The target is a nuclear transport factor 2 family protein from Micromonosporaceae, or possibly one domain of it: MTSDVGAQADKAYGLYLGGLRDGQWQGFHEVLADEVDLVWPYPPSAGHYTGADGRQKLMVFLDQFGDEGNRIVESEVLLRVIDGDRVIFEDHGKGTLFRRPYEGRHCIIFVMSDGRVAGFHEYTARVA

The starting binder is a 70-residue miniprotein: SDAEYDALNFAAFFLLVQGTPRQKRALRRLIRRRFPDDVPDGSVTPSDIIDLAEKHLPALAEVVAEAARQ

The site on the target takes in loop residues Y42 to S45 and L97 to Y102, a helical stretch from Q56 to E68, and strand residues W40, Y49 and R126. The binder meets it with helices 1 and 3. All structures and binding effects here are computed rather than measured, so they may be mistaken. Each variant is compared with the baseline, the best design so far.

What does Y5→E do in the binder's first helix? It is predicted to diminish binding sharply. The tyrosine lies against target F98 and R100 and hydrogen-bonds to the F98 backbone, whereas the glutamate variant has no reliable bound structure. A nearby arginine might seem to invite an acid, but the ring's flat surface probably matters more.

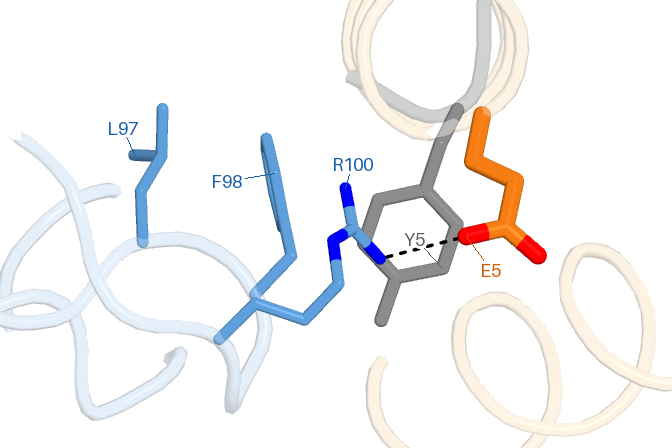
Y5→E beside target L97, F98 and R100, with the old side chain in gray, the new one in orange and target residues in blue. Only one of the repeated predictions is pictured each time, with dashes for its possible hydrogen bonds; the text follows the consensus of the predictions, so the two can differ.

How does F10→L fare, one turn further along? Predicted binding is essentially unchanged. The phenylalanine touches target Y42, L97 and F98, and leucine keeps Y42 and F98. Binder F13 picks up target F61, Q64 and F65, while binder F14 leaves target P44 and binder E54 loses its salt bridge to target R100. The gains and losses seem to cancel.

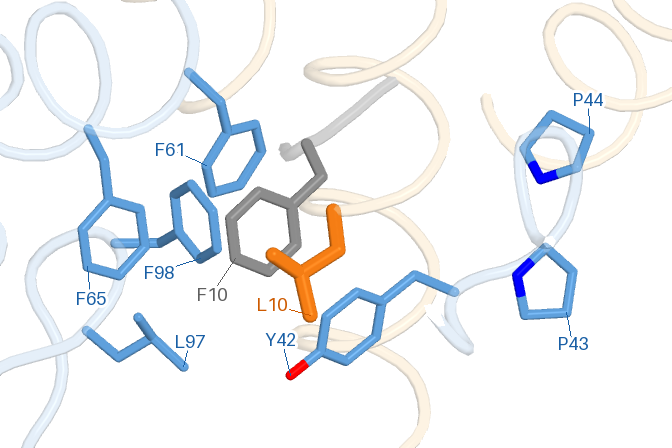
F10→L among target Y42, P44, F61, F65, L97 and F98.

What about D2→M, near the start of the helix? It is level with the baseline by the score. The aspartate's salt bridge to target R100 gives way to methionine packing against target R100 and R126, with some reshuffling elsewhere. Arginine has a hydrocarbon stem as well as a charged tip, which may explain why either chemistry serves.

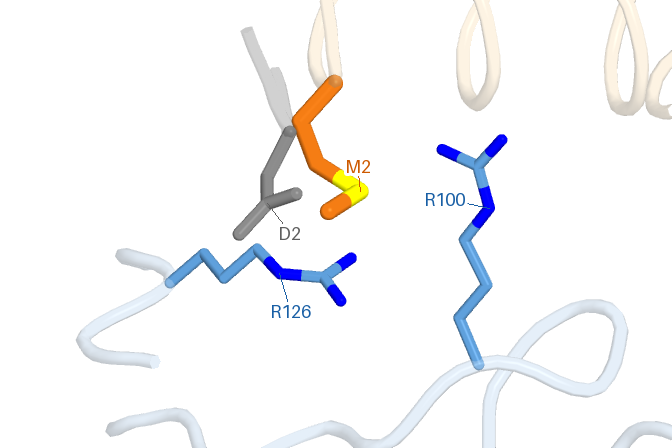
D2→M next to target R100 and R126.

Does S47→D, in helix 3, make a difference? Affinity is expected to stay about the same. Serine only grazes target R99, while the aspartate forms a salt bridge and a backbone hydrogen bond with it. Charged groups give up favorable contact with water when they pair, so a new bridge may bring little net gain.

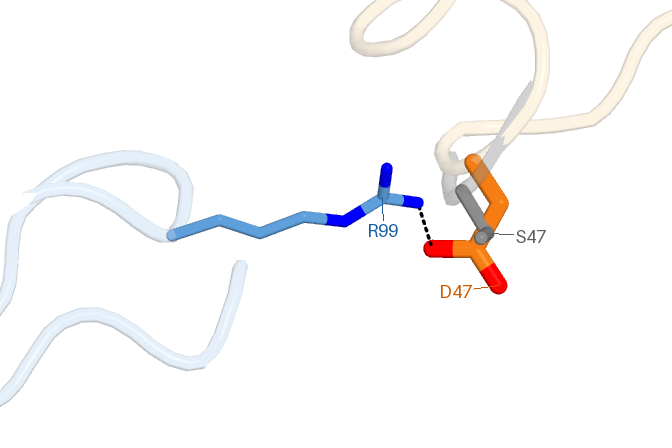
S47→D next to target R99.

What happens with I50→K, in the same helix? This substitution is expected to reduce affinity greatly. Isoleucine nestles against target F98 and R99, and with lysine the complex can no longer be modelled with confidence. A positive charge is plausibly a poor neighbor for both a phenyl ring and an arginine.

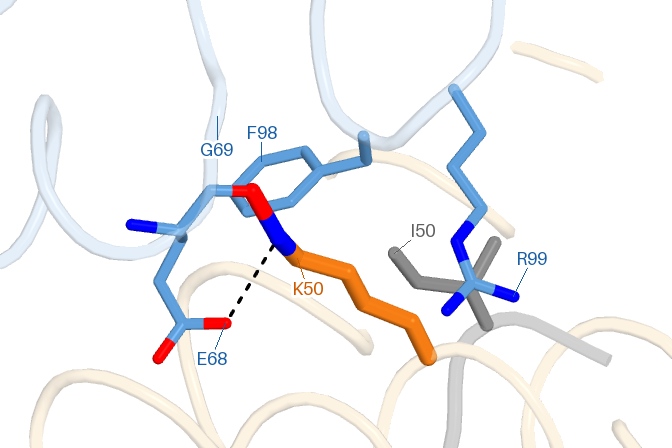
I50→K near target E68, F98 and R99.

And the uncharged I50→Q? It is inferior by the score, though less severely. Again no dependable binding arrangement emerges to replace the isoleucine's packing. Charge alone therefore seems not to be the problem, since a neutral polar group also fits poorly.

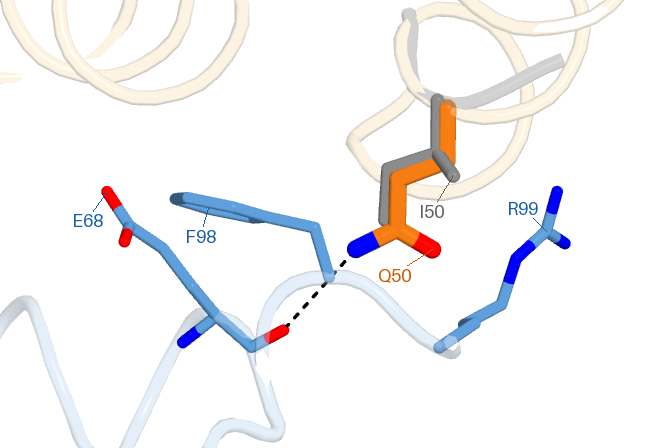
I50→Q near target E68, F98 and R99.

How does I50→T compare? It too is predicted to diminish binding. Threonine branches like isoleucine and still touches target F98 and R99, but it is shorter and carries a hydroxyl. Together, the three substitutions suggest that this spot needs a substantial nonpolar side chain.

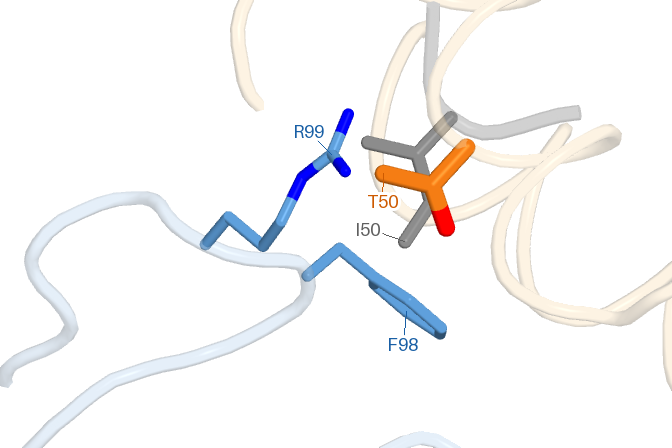
I50→T against target F98 and R99.

Back in helix 1, what comes of N9→Y? The variant is far inferior by the score. The compact asparagine rests on target F98, and the tyrosine version finds no convincing placement on the target. There may be too little room for a ring here.

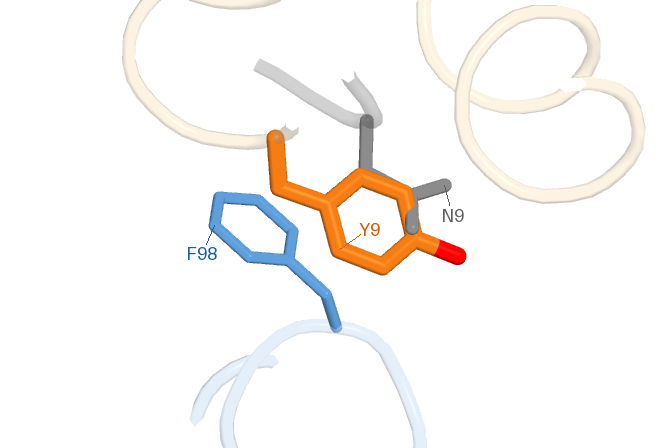
N9→Y beside target F98.

What is the effect of Y5→F? Expected affinity hardly moves. Removing the hydroxyl removes the hydrogen bond to the target F98 backbone, but the ring still lies against target F98 and R100. Set beside the glutamate result, this points to ring packing as the main contribution of position 5.

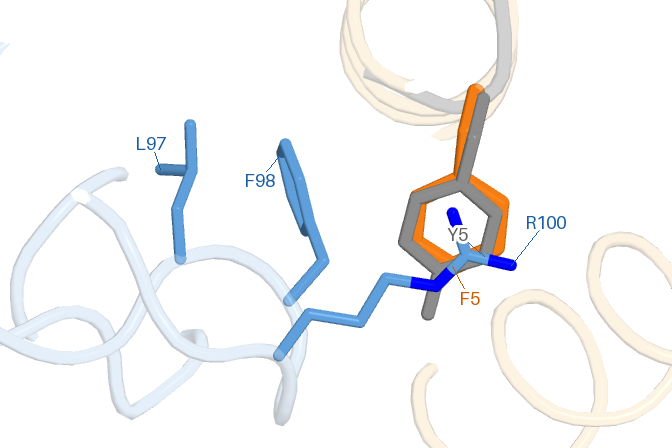
Y5→F beside target L97, F98 and R100.

How does the binder take V17→K, further down helix 1? This is predicted to boost binding, and it becomes the new baseline. Valine touches target Q64, whereas the longer lysine reaches target D63 and forms a salt bridge. Binder F10 and F13 now contact target Q64, although F13 leaves target E68 and binder F14 leaves target P44. The benefit could come from the charge pair, the adjusted packing or both.

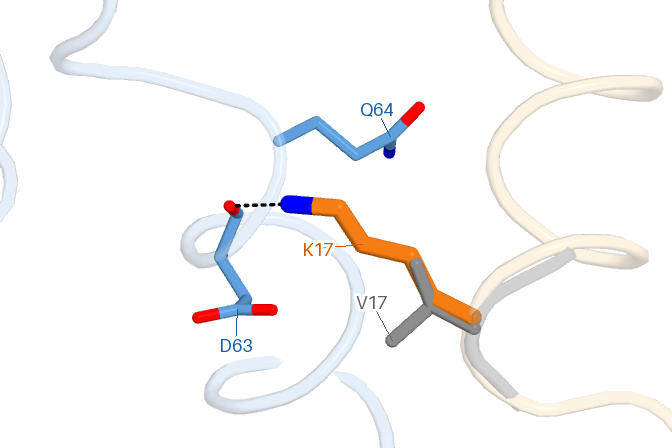
V17→K near target D63 and Q64, with the old binder laid onto the new pose.

With K17 in place, what does D6→F do? It ties with the baseline by the score. Aspartate touches target L97 and forms a salt bridge with target R126. Phenylalanine keeps L97 and trades the bridge for packing against target R100 and Y102, while binder D2 loses touch with target R126. As at position 2, nonpolar contact apparently can stand in for a charge pair.

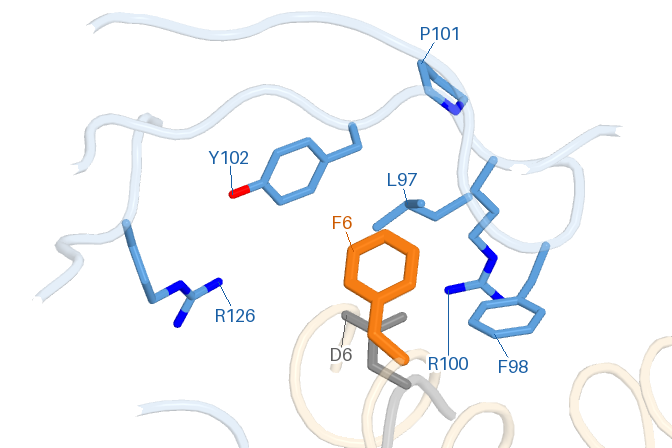
D6→F among target L97, R100, Y102 and R126.

Where does F10→H leave the design? It is expected to reduce affinity. In this baseline, the phenylalanine is surrounded by target Y42, Q64, F65, L97 and F98, of which histidine retains only F98. Binder K17 gains a salt bridge to target D67, but that does not appear to compensate. A polar ring is probably ill suited to this largely hydrophobic pocket.

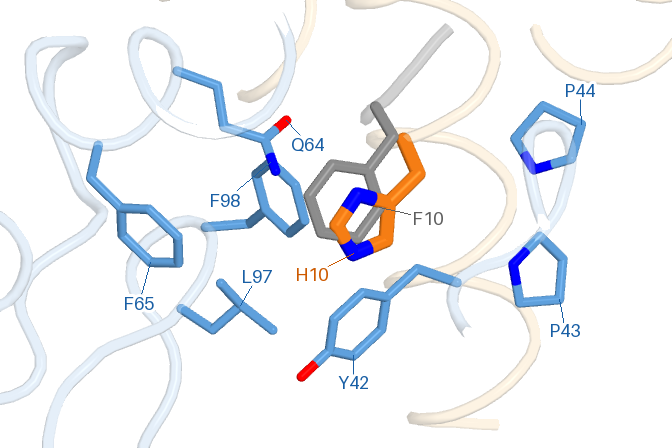
F10→H among target Y42, Q64, F65, L97 and F98.

What about the pair A3→E + F10→I? Together they are expected to enhance affinity greatly, and both are carried into the baseline. Alanine 3 has no consistent target contact, while the glutamate lies against target R126. Isoleucine 10 keeps target Y42 and F98 and exchanges Q64, F65 and L97 for W40 and F61. Binder F14 also reaches target W40, and binder F13 gains contact with target E68 and a backbone hydrogen bond to target Q64. The helix may sit more snugly among the aromatic residues, but neither substitution is tested alone, so the credit cannot be divided.

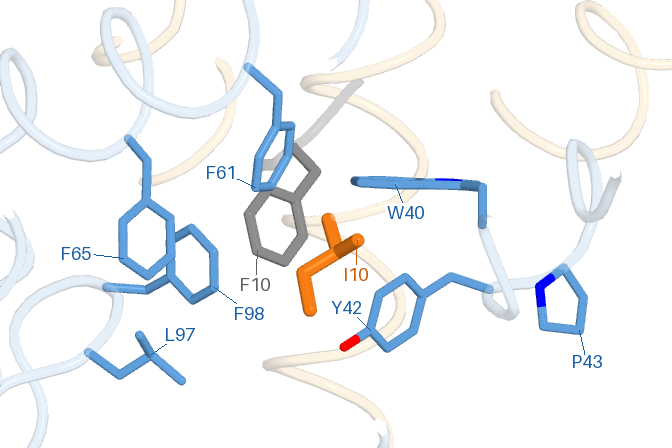
F10→I among target W40, Y42, F61, F65, L97 and F98.

How does L16→Y + Q18→D turn out, at the far end of helix 1? The combination is predicted to diminish binding substantially. Leucine 16 brushes target Q64, and the tyrosine finds no lasting partner. Glutamine 18 rests on target K57 and V60; the aspartate keeps V60, forms a salt bridge with K57 and hydrogen-bonds to target Q56. However, the binder shifts: its I10 moves off target W40 and Y42 toward P44, and its D6 leaves target L97. The new polar contacts seem a poor trade for that packing, though either substitution could be responsible.

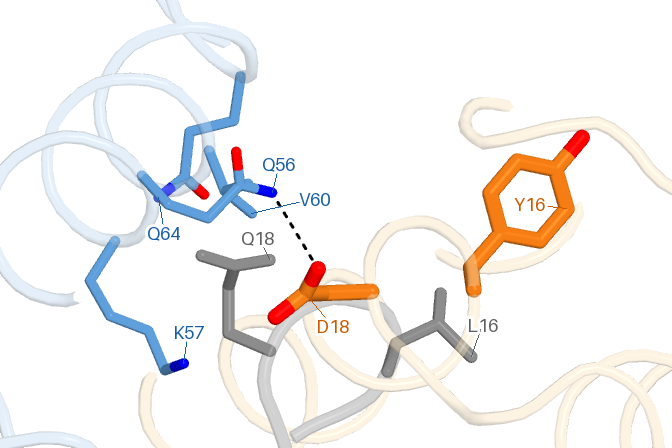
L16→Y + Q18→D near target Q56, K57, V60 and Q64.

What follows from D6→P + F13→Y? The variant is markedly inferior by the score, and its bound structure is uncertain. In the baseline, binder D6 engages target L97 and R126, and binder F13 sits among target F61, Q64, E68 and F98. Proline could disrupt the helix, and tyrosine's hydroxyl could crowd a close fit. The pair does not separate these possibilities.

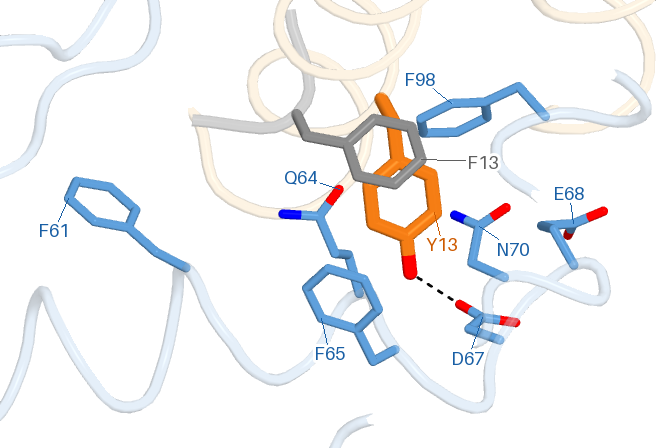
F13→Y among target F61, Q64, F65, E68 and F98.

How does N9→F behave on this baseline? It is expected to reduce affinity steeply. Asparagine still rests on target F98, and with phenylalanine no trustworthy complex emerges. Tyrosine did much the same, so the likely trouble is the bulk of the ring rather than its hydroxyl.

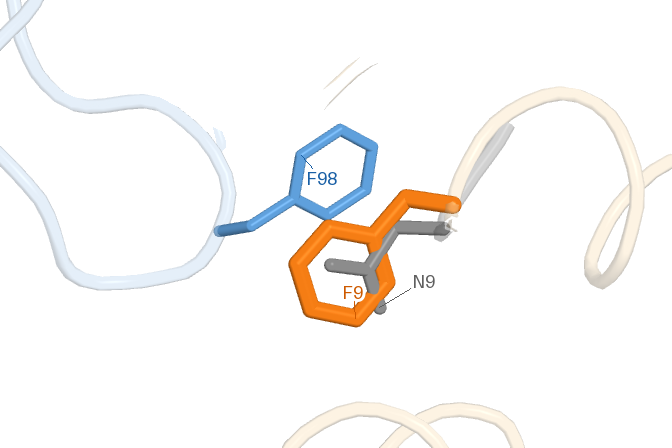
N9→F beside target F98, with the variant laid onto the earlier design's pose.

And N9→F + A11→V together? This pairing is also far inferior by the score, again without a credible bound structure. Alanine 11 lightly touches target P43 and P44. Since N9→F does comparable damage alone, all we learn about the valine is that it does not rescue the variant.

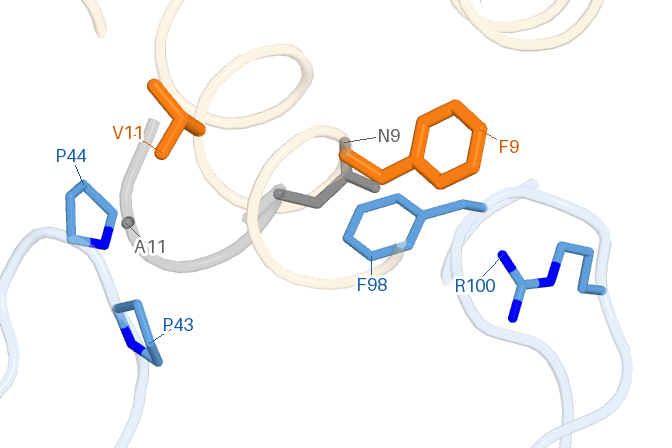
N9→F + A11→V near target P43, P44, F98 and R100.

What does A11→F do by itself? It is predicted to diminish binding heavily. The ring makes fuller contact with target P44 than alanine does, but binder I10 loses target W40 and Y42, and binder D6 loses target L97. The extra bulk probably levers the helix out of its seat. These same contacts disappear with L16→Y + Q18→D, which strengthens the case that they matter.

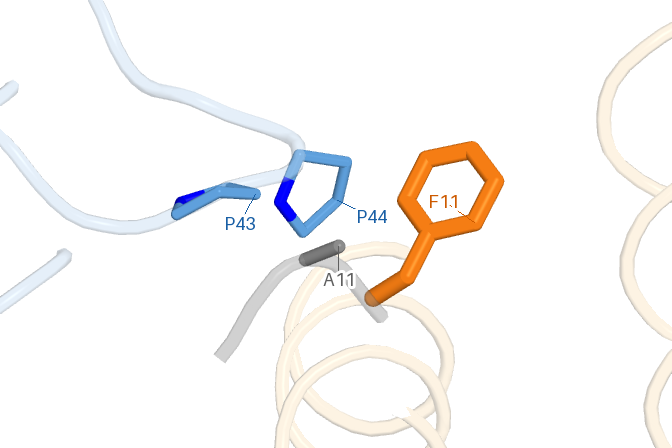
A11→F beside target P43 and P44.

The best design overall carries A3→E + F10→I + V17→K and is far superior to the start by the score: SDEEYDALNIAAFFLLKQGTPRQKRALRRLIRRRFPDDVPDGSVTPSDIIDLAEKHLPALAEVVAEAARQ

Its interface is modelled with confidence. Binder K17 now lies against target V60, and its earlier salt bridge to target D63 is no longer seen.

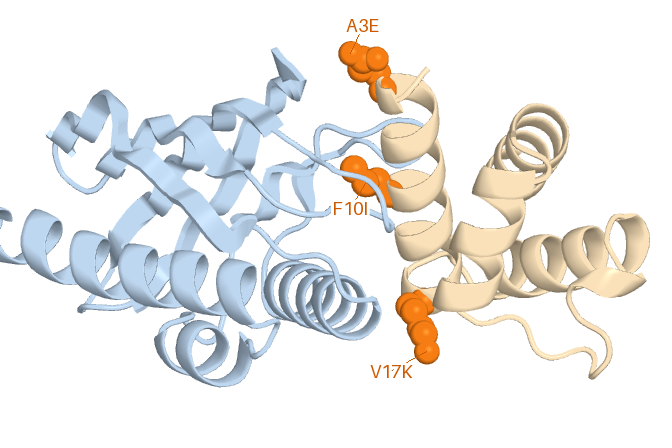
The final complex, with the target in pale blue, the binder in pale orange and side chains that differ from the start as orange spheres.

The predictions favor a binder that wraps target F98 in well-fitted side chains: an aromatic ring at binder position 5, a compact asparagine at 9, and isoleucine at 50. Position 10 does best with a hydrophobic residue, in the best design an isoleucine that reaches target W40, Y42 and F61, with binder F13 and F14 extending the packing. Position 11 is best kept small beside target P43 and P44.

Around that core, the predictions prefer lysine to valine at binder position 17. Acidic binder residues at 2, 3, 6, 51 and 54 face target R99, R100 and R126, although 2 and 6 also accept nonpolar replacements. They argue against glutamate at 5, histidine at 10, polar or charged residues at 50, and large rings at 9 or 11. New contacts at the edge are not expected to help if they cost the packing in the middle.